Client: My target is the beta subunit of a pyridoxal-5'-phosphate-dependent protein from Enterobacterales, possibly just one domain. The site is a largely hydrophobic patch of helices beside a strand.

The target sequence is: MINEMMKVPDGATVAAMLRLEQILGRRPGASTGTNFWGMLQVAKRLRAQGQSAALVTLLCDSGERYPDTYYNPQWVAEQIGDIQAWQRELQ

My starting nanobody, numbered sequentially along the chain, is: QVQLVESGGGLVQAGGSLRLSCAASGSISSALRVGWYRQAPGKQRELVAAIIIGGIIIYADSVKGRFTLSRDNAKNTVYLQMNSLKPEDTAVYYCNVLEETEYWGQGTQVTVSS

This is the structural model for those sequences.
């Protein structure tokens, strides 16, 4: 920690899923997106402190269950809202 | 244009180890993805392991705990240490780098005999 009480907002999870799709060429599931977002925050903090660590995750779920929700831009806009701030962090 | 040259493939008995290397002709330190994919006959190409943004390493669940990805930025080289190999790991392994465009190596055959 870790700024320990990190909660991952749904918008951050969606932003991470979309960015990972760009990077991996396939749609990961929501748990992969949430884990990736959280690990990125840890990686950024460690780098700012001059530290490094092996940060490892598994590609263990599939985005095939989310085409009408997290991978649907209209659904995201209506149920979650604007995710652009989180998307900018993943650039 | 980045050229990728794989080495280290071959024939090995189940339970054995191999170390794949991929030498890049240019810097790969800023790539969005650097890693390995594999393709078995009659199957789709699948991700094995990659270093992605933030230095985060992602592994396919099927290789968890057996394969280790590492990178030497000074040598522009990425390595895949493959331990406890199984016949189902038999495939052509491709080095892959994603920057503005995607680059692939020619592939190296890994064959694991029972």
């Amino acid at each position: 920690m870790i700024n320990e009480m990190m909660k991952v907002p749904d918008g951050a999870t969606v932003a991470a899923m979309l960015r990972l799709e760009q990077i991996l060429g396939r749609r990961p599931g929501a748990s992969t997106g949430t884990n990736f977002w959280g690990m990125l925050q840890v990686a950024k903090r460690l780098r700012a402190q001059g530290q490094s660590a092996a940060l490892v995750t598994l590609l263990c779920d599939s985005g095939e269950r989310y085409p009408d929700t997290y991978y649907n831009p209209q659904w995201v806009a209506e149920q979650i809202g604007d995710i652009q701030a989180w998307q900018r962090e993943l650039q | 244009q980045v050229q990728l040259v794989e080495s280290g493939g071959g024939l090995v008995q189940a339970g054995g180890s191999l170390r794949l290397s991929c030498a890049a002709s240019g810097s790969i330190s800023s790539a969005l993805r650097v890693g390995w994919y594999r393709q078995a006959p009659g199957k789709q190409r699948e991700l094995v392991a990659a270093i992605i943004i933030g230095g985060i390493i992602i592994y396919a669940d099927s290789v968890k705990g057996r394969f280790t990805l590492s990178r030497d930025n000074a040598k522009n080289t990425v390595y895949l240490q493959m331990n406890s190999l199984k016949p189902e790991d038999t495939a052509v392994y491709y080095c892959n780098v994603l920057e503005e465009t995607e680059y692939w190596g020619q592939g190296t055959q890994v064959t694991v005999s029972s």

Consultant: All structures and outcomes here are computed predictions, not measurements. The binder's CDR2 pairs with the target strand through backbone hydrogen bonds from I57 and Y59, while its I52, I53, I56 and I58 lie against hydrophobic side chains. Binder R33 and Y37 hydrogen-bond to the backbone of target I23 and L24, respectively.

Client: Is I to F at position 56, with I to M at 57, deleterious to binding?

Consultant: Yes, it is predicted to be deleterious. Binder I56 nestles among target F36, M39, L40 and L55, and the variant has no reliable placement. Phenylalanine may be too bulky there, though neither replacement is isolated.

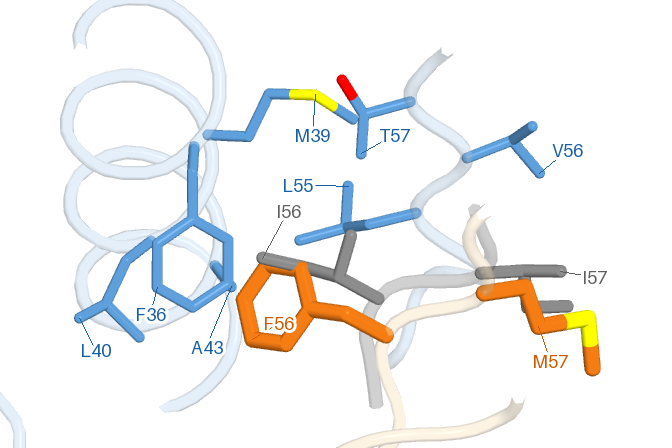
I to F at position 56 and I to M at 57, old side chains gray and new orange, with target residues including F36 and V56 blue. Here and below, any dashes link polar atoms that lie close in one sampled model; the discussion ignores those that don't recur across predictions.

Client: What's Y to N at position 59 likely to do?

Consultant: Likely enhance predicted binding, making this design the incumbent, the one to build on. The backbone bonds to target T57 and L59 persist. Binder I57 takes over the tyrosine's contact with target V56, while binder I58 leaves target L24. Strand pairing apparently needs no ring here, but the contacts don't explain the gain.

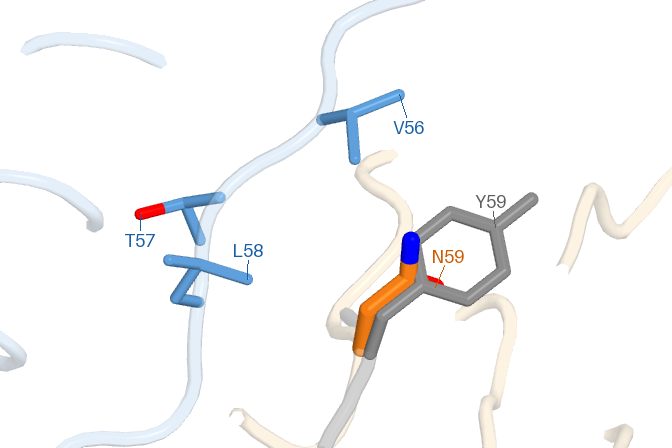
Y to N at position 59, beside target V56, T57 and L58.

Client: Suppose I to R at position 52, I to E at 53, I to F at 58 and L to M at 98 were present. Would it bind more poorly?

Consultant: Yes, far more poorly, by prediction, with no dependable pose. Binder I52 and I53 cover target I23 and F36, where burying charges is plausibly costly.

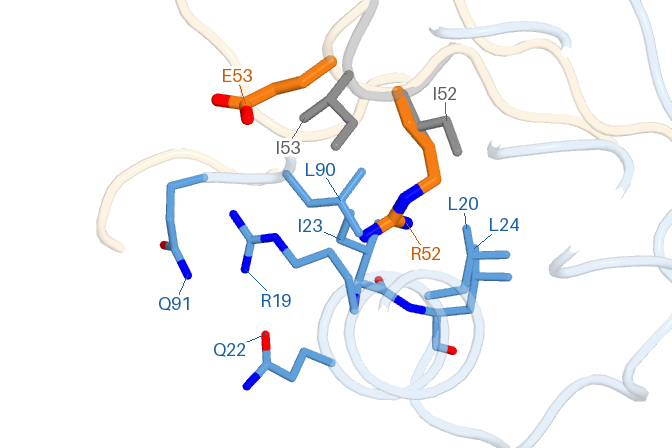
I to R at position 52 and I to E at 53, overlaid on the earlier pose near target I23.

Client: Is G to L at position 55, with I to D at 57, deleterious?

Consultant: Yes, severely in the prediction, which cannot settle on a complex. Binder G55 grazes target L55, and binder I57 rests on target V56. Aspartate, charged and a weak strand former, may suit that spot badly.

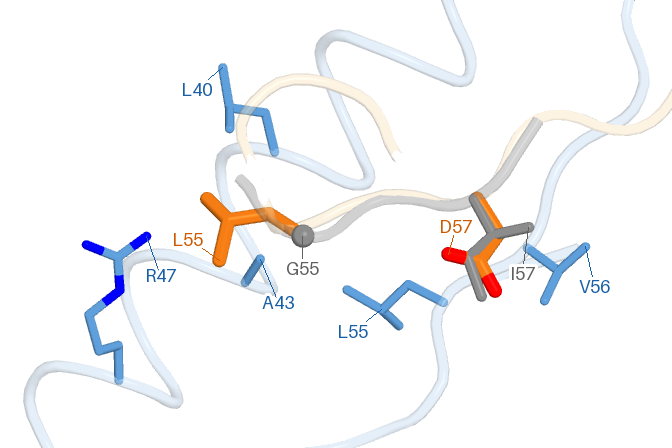
G to L at position 55 and I to D at 57, near target L40 and V56.

Client: What are R to T at position 33, I to Q at 53, and I to P at both 57 and 58 likely to do?

Consultant: Likely diminish modelled binding greatly, leaving the placement uncertain. Proline lacks the backbone NH that binder I57 uses in strand pairing. Binder contacts from R33 and I53 to target I23 may also suffer.

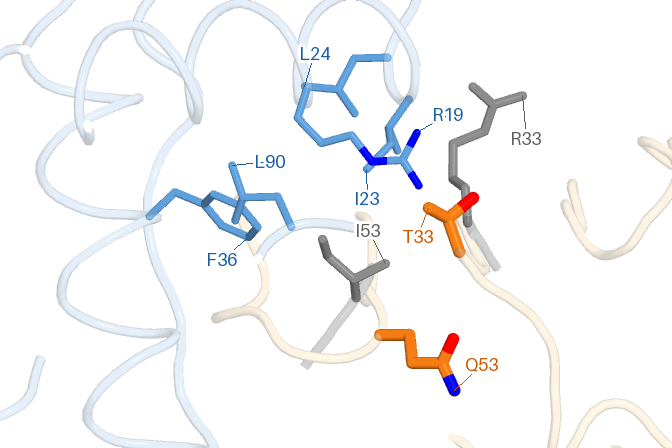
R to T at position 33 and I to Q at 53, overlaid on the earlier pose near target I23 and F36.

Client: Suppose only I to L at position 53 were present. A poorer binder?

Consultant: Yes, a far poorer one is predicted. Leucine keeps target I23 and F36 but loses L90. Branching may matter in this setting, though so small a contact change hardly explains the drop.

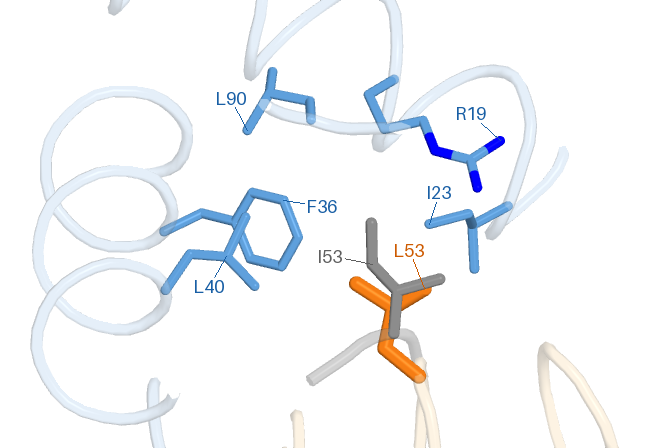
I to L at position 53, beside target I23, F36 and L90.

Client: Is I to S at position 53, with N to I at 59, deleterious?

Consultant: Yes, a large loss is expected, and no convincing complex emerges. Small, polar serine probably cannot cover target I23, F36 and L90 as isoleucine does, although position 59 may contribute.

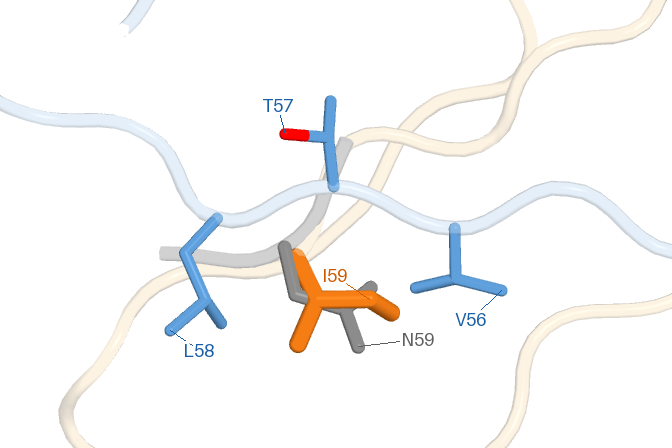
N to I at position 59, beside target V56, T57 and L58.

Client: What's R to P at position 33, with I to N at 57, likely to do?

Consultant: Likely diminish predicted binding sharply, with the pose unresolved. Proline cannot donate arginine's hydrogen bond to the backbone of target I23, and asparagine favors strands less than isoleucine. Either could be responsible.

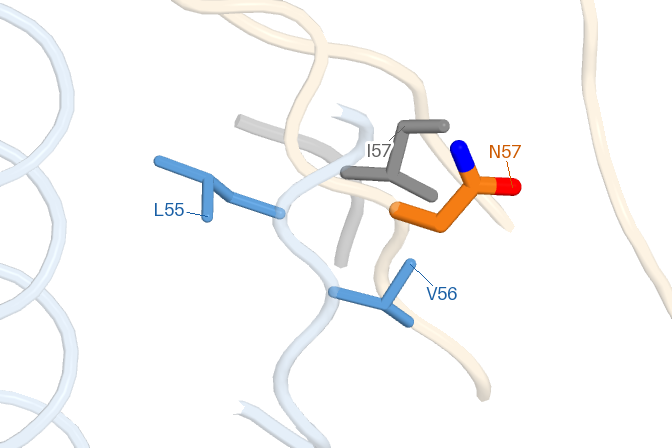
I to N at position 57, overlaid on the earlier pose near target L55 and V56.

Client: Suppose R to H at position 33, G to H at 54, I to T at 56 and L to Y at 98 were present. Would binding suffer?

Consultant: Yes, heavily, as modelled, and no trustworthy arrangement appears. Histidine may crowd target L40 and A43, which binder G54 just brushes, and threonine brings a hydroxyl into the hydrophobic seat of binder I56.

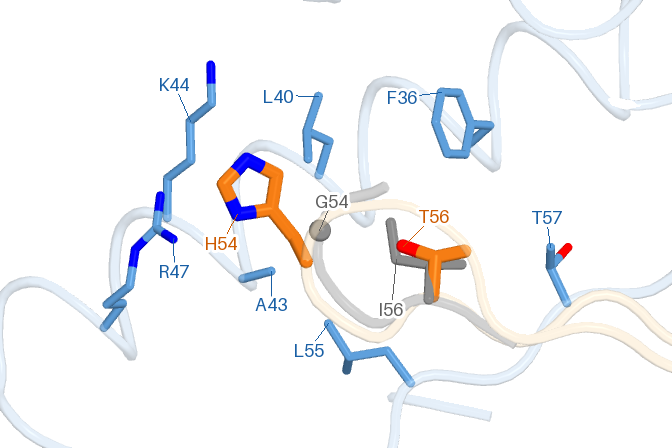
G to H at position 54 and I to T at 56, overlaid on the earlier pose near target F36, L40 and A43.

Client: Is R to K at position 33, with I to T at 57, deleterious?

Consultant: No, it is predicted to be advantageous, and both replacements join the incumbent. Lysine keeps the hydrogen bond to the backbone of target I23 and also leans against that residue. Threonine keeps the backbone bonds to target L55 and T57 and the contact with V56. Being beta-branched like isoleucine, it plausibly suits a strand, but the credit cannot be divided.

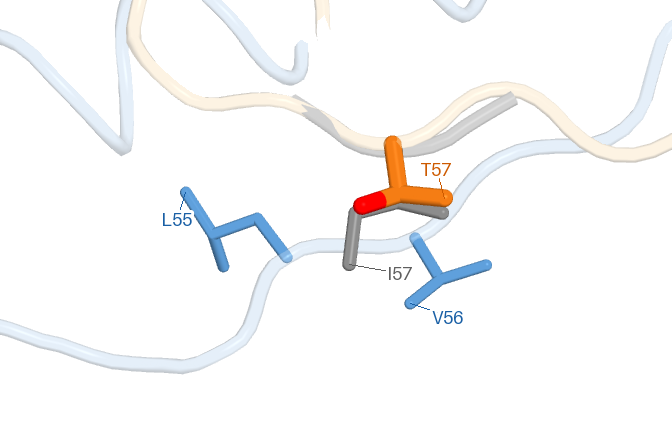
I to T at position 57, beside target L55 and V56.

Client: What are L to F at position 32, I to L at 53, N to L at 59 and L to N at 98 likely to do?

Consultant: Likely diminish computed binding a great deal. Binder F32 settles on target I23 and binder L59 on target V56, while binder L53 trades target L90 for R19. However, binder N98, L47 and I58 let go of target I23, L24 and T57, respectively. Those losses may outweigh the additions.

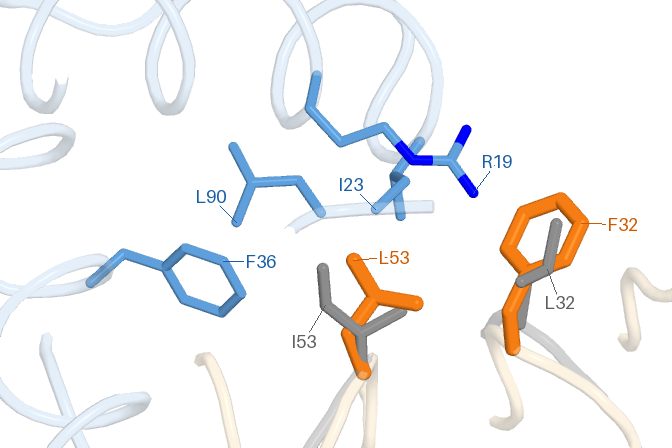
L to F at position 32 and I to L at 53, near target R19, I23 and F36.

Client: Suppose I to T at position 52 and I to L at 56 were present. A poorer binder?

Consultant: Yes, much poorer in prediction, without a clear pose. Both isoleucines touch target F36. Threonine offers less hydrophobic surface and leucine branches differently, so either may spoil the fit.

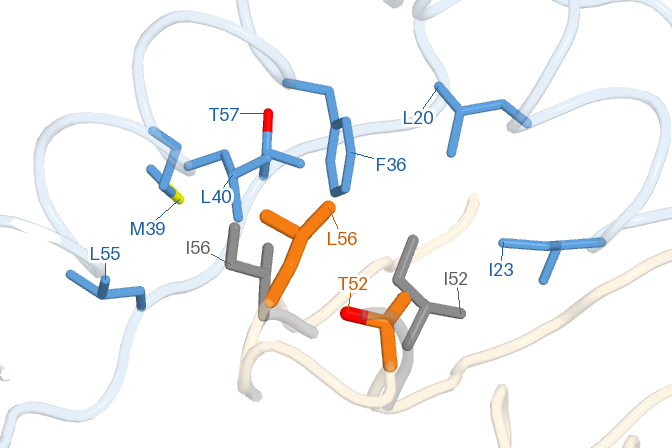
I to T at position 52 and I to L at 56, overlaid on the earlier pose near target I23 and F36.

Client: Is combining G to Y at position 54, T to V at 57, I to W at 58 and L to M at 98 deleterious?

Consultant: Yes, strongly, as modelled. Tyrosine reaches target L40 and R47, but the strand pairing slips: binder V57 bonds to target V56 and L58 instead of L55 and T57, and binder N59 loses its bond to target T57. Position 58 moves from target L24, T57 and L59 to L58 and D61, suggesting that tryptophan outgrows the original space.

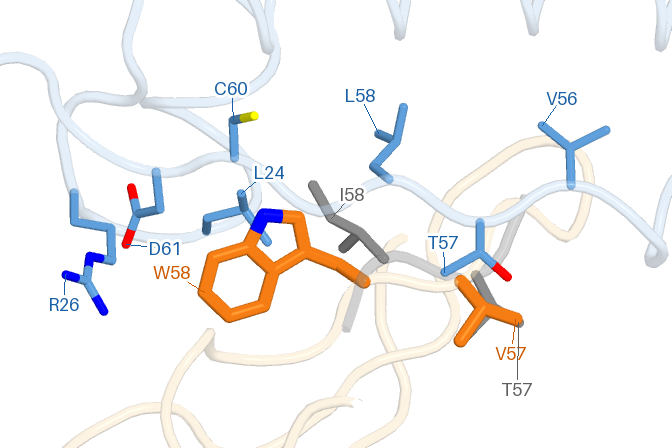
T to V at position 57 and I to W at 58, near target V56, L58 and D61.

Client: What are I to R at position 56, T to I at 57, I to M at 58 and E to D at 99 likely to do?

Consultant: Likely diminish expected binding steeply, with no credible placement. Arginine would put a charge among target F36, M39 and L40, a plausible cause. Binder E99 has no lasting contact to lose.

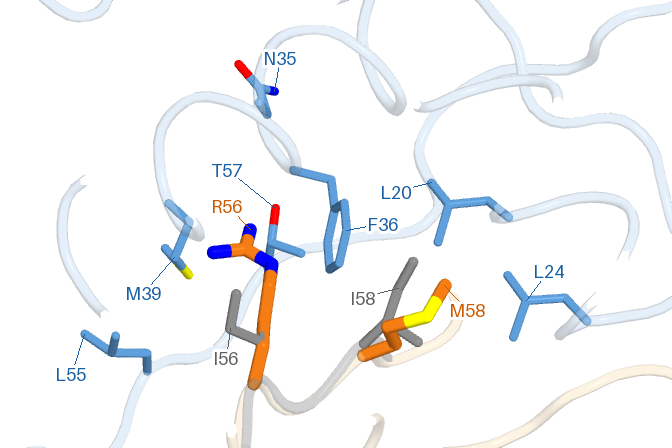
I to R at position 56 and I to M at 58, overlaid on the earlier pose near target L24, F36 and M39.

Client: Suppose T to P at position 57 were present alone. Would binding weaken?

Consultant: Yes, drastically, by prediction, and the pose becomes doubtful. Binder T57 pairs with target L55 and T57 through its backbone. Proline removes the donor and constrains the chain, probably breaking that pairing.

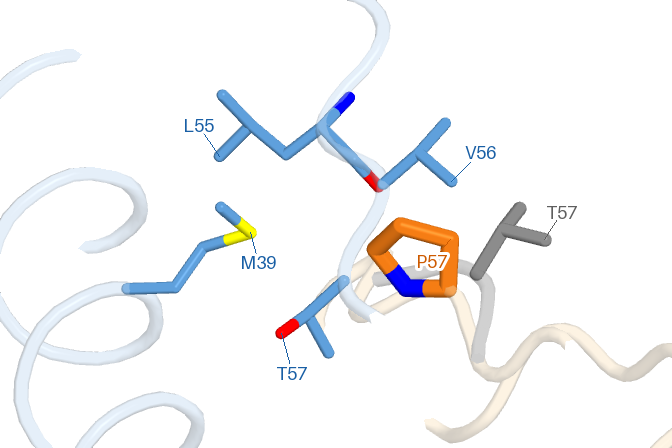
T to P at position 57, overlaid on the earlier pose near target L55, V56 and T57.

Client: Is I to L at position 52, with I to M at 56, deleterious?

Consultant: Yes, predicted binding falls a long way, with no well-defined complex. Both side chains stay hydrophobic, so the surface around target F36 seems to demand a particular shape too.

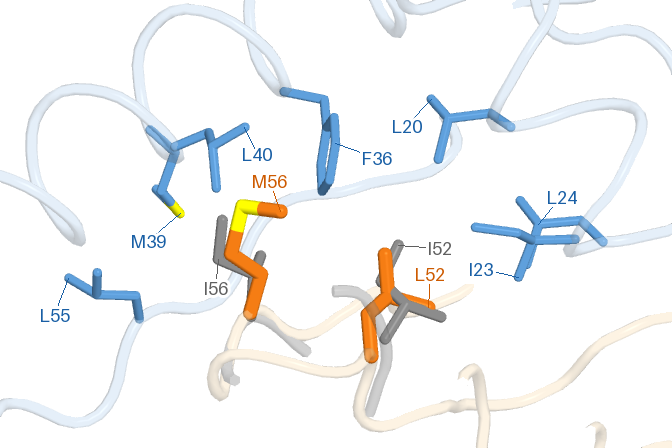
I to L at position 52 and I to M at 56, overlaid on the earlier pose near target I23 and F36.

Client: What's L to I at position 32, with L to F at 98, likely to do?

Consultant: Likely diminish modelled binding substantially, leaving the orientation unsettled. Binder L98 rests on target I23, while binder L32 skims target R19 and I23. A ring might crowd that helix, or isoleucine might reshape CDR1.

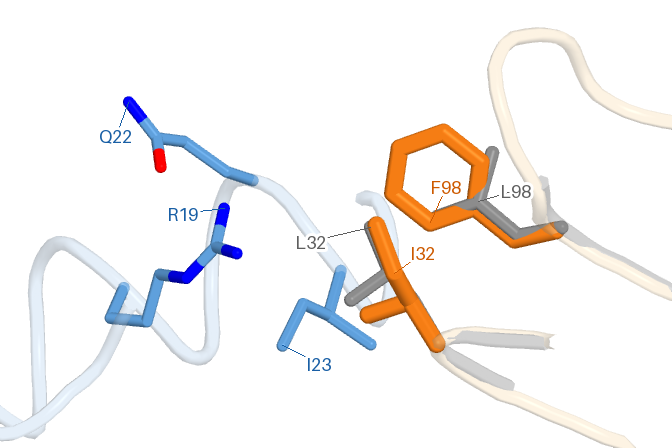
L to I at position 32 and L to F at 98, overlaid on the earlier pose near target R19 and I23.

Client: Suppose I to A at position 53, I to H at 56, T to S at 57 and L to V at 98 were present. A poorer binder?

Consultant: Yes, a far poorer one is expected, with no firm placement. Alanine and valine probably offer less cover for target I23, and histidine brings polarity beside target F36 and M39.

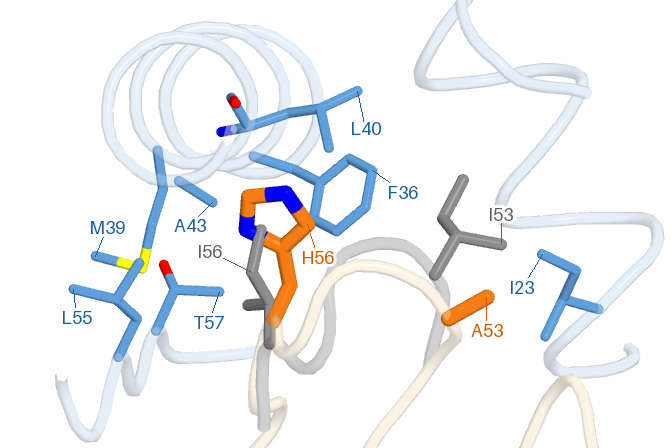
I to A at position 53 and I to H at 56, overlaid on the earlier pose near target I23, F36 and M39.

Client: Is combining I to L at position 53, G to E at 55, I to V at 56 and T to R at 101 deleterious?

Consultant: No, it is predicted to be advantageous and becomes the incumbent. Where glycine only grazes target L55, glutamate lies along target L40 and A43 and forms a salt bridge with R47. Valine keeps target F36, M39 and L40 but loses L55. Binder I58 gains target F36 and loses T57, binder L47 leaves target L24, and binder R101 makes no stable contact.

Binder L53 again lacks target L90, so a replacement unfavorable alone in an earlier design is tolerated here. The salt bridge may compensate, but no design isolates it.

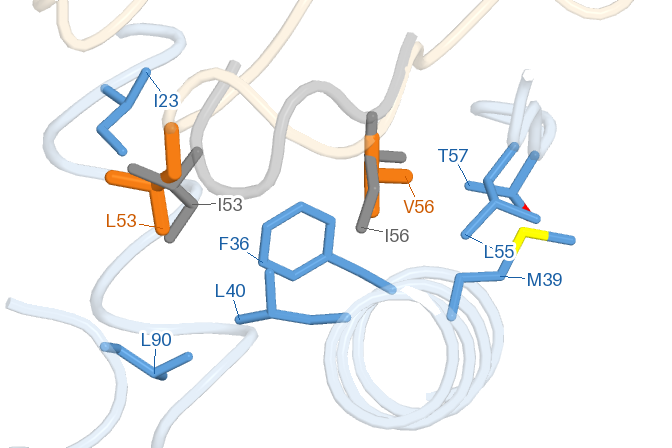
I to L at position 53 and I to V at 56, near target I23, F36 and L40.

Client: Which design is best overall?

Consultant: That one, predicted to bind far better than the start. It carries K33, L53, E55, V56, T57, N59 and R101: QVQLVESGGGLVQAGGSLRLSCAASGSISSALKVGWYRQAPGKQRELVAAIILGEVTINADSVKGRFTLSRDNAKNTVYLQMNSLKPEDTAVYYCNVLEEREYWGQGTQVTVSS

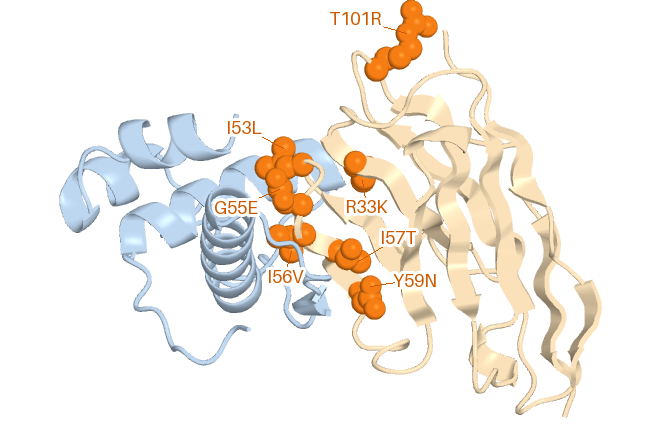
The final complex, target pale blue and binder pale orange, with side chains that differ from the start as orange spheres.

Client: What does this target want from a binder?

Consultant: The predictions favor a CDR2 whose positions 57 and 59 pair with the backbone of target L55, T57 and L59. Threonine and asparagine serve well there. Around target I23 and F36, they favor aliphatic binder side chains: isoleucine at 52 and 58, isoleucine or valine at 56, leucine at 98, and isoleucine or, depending on context, leucine at 53. At the edges, the favored design has binder K33 and Y37 hydrogen-bonding to target backbone and binder E55 meeting target R47.

They disfavor proline at 57 and, judging from combined replacements, charged or polar groups at 52, 53 and 56, and large rings at 56, 58 and 98.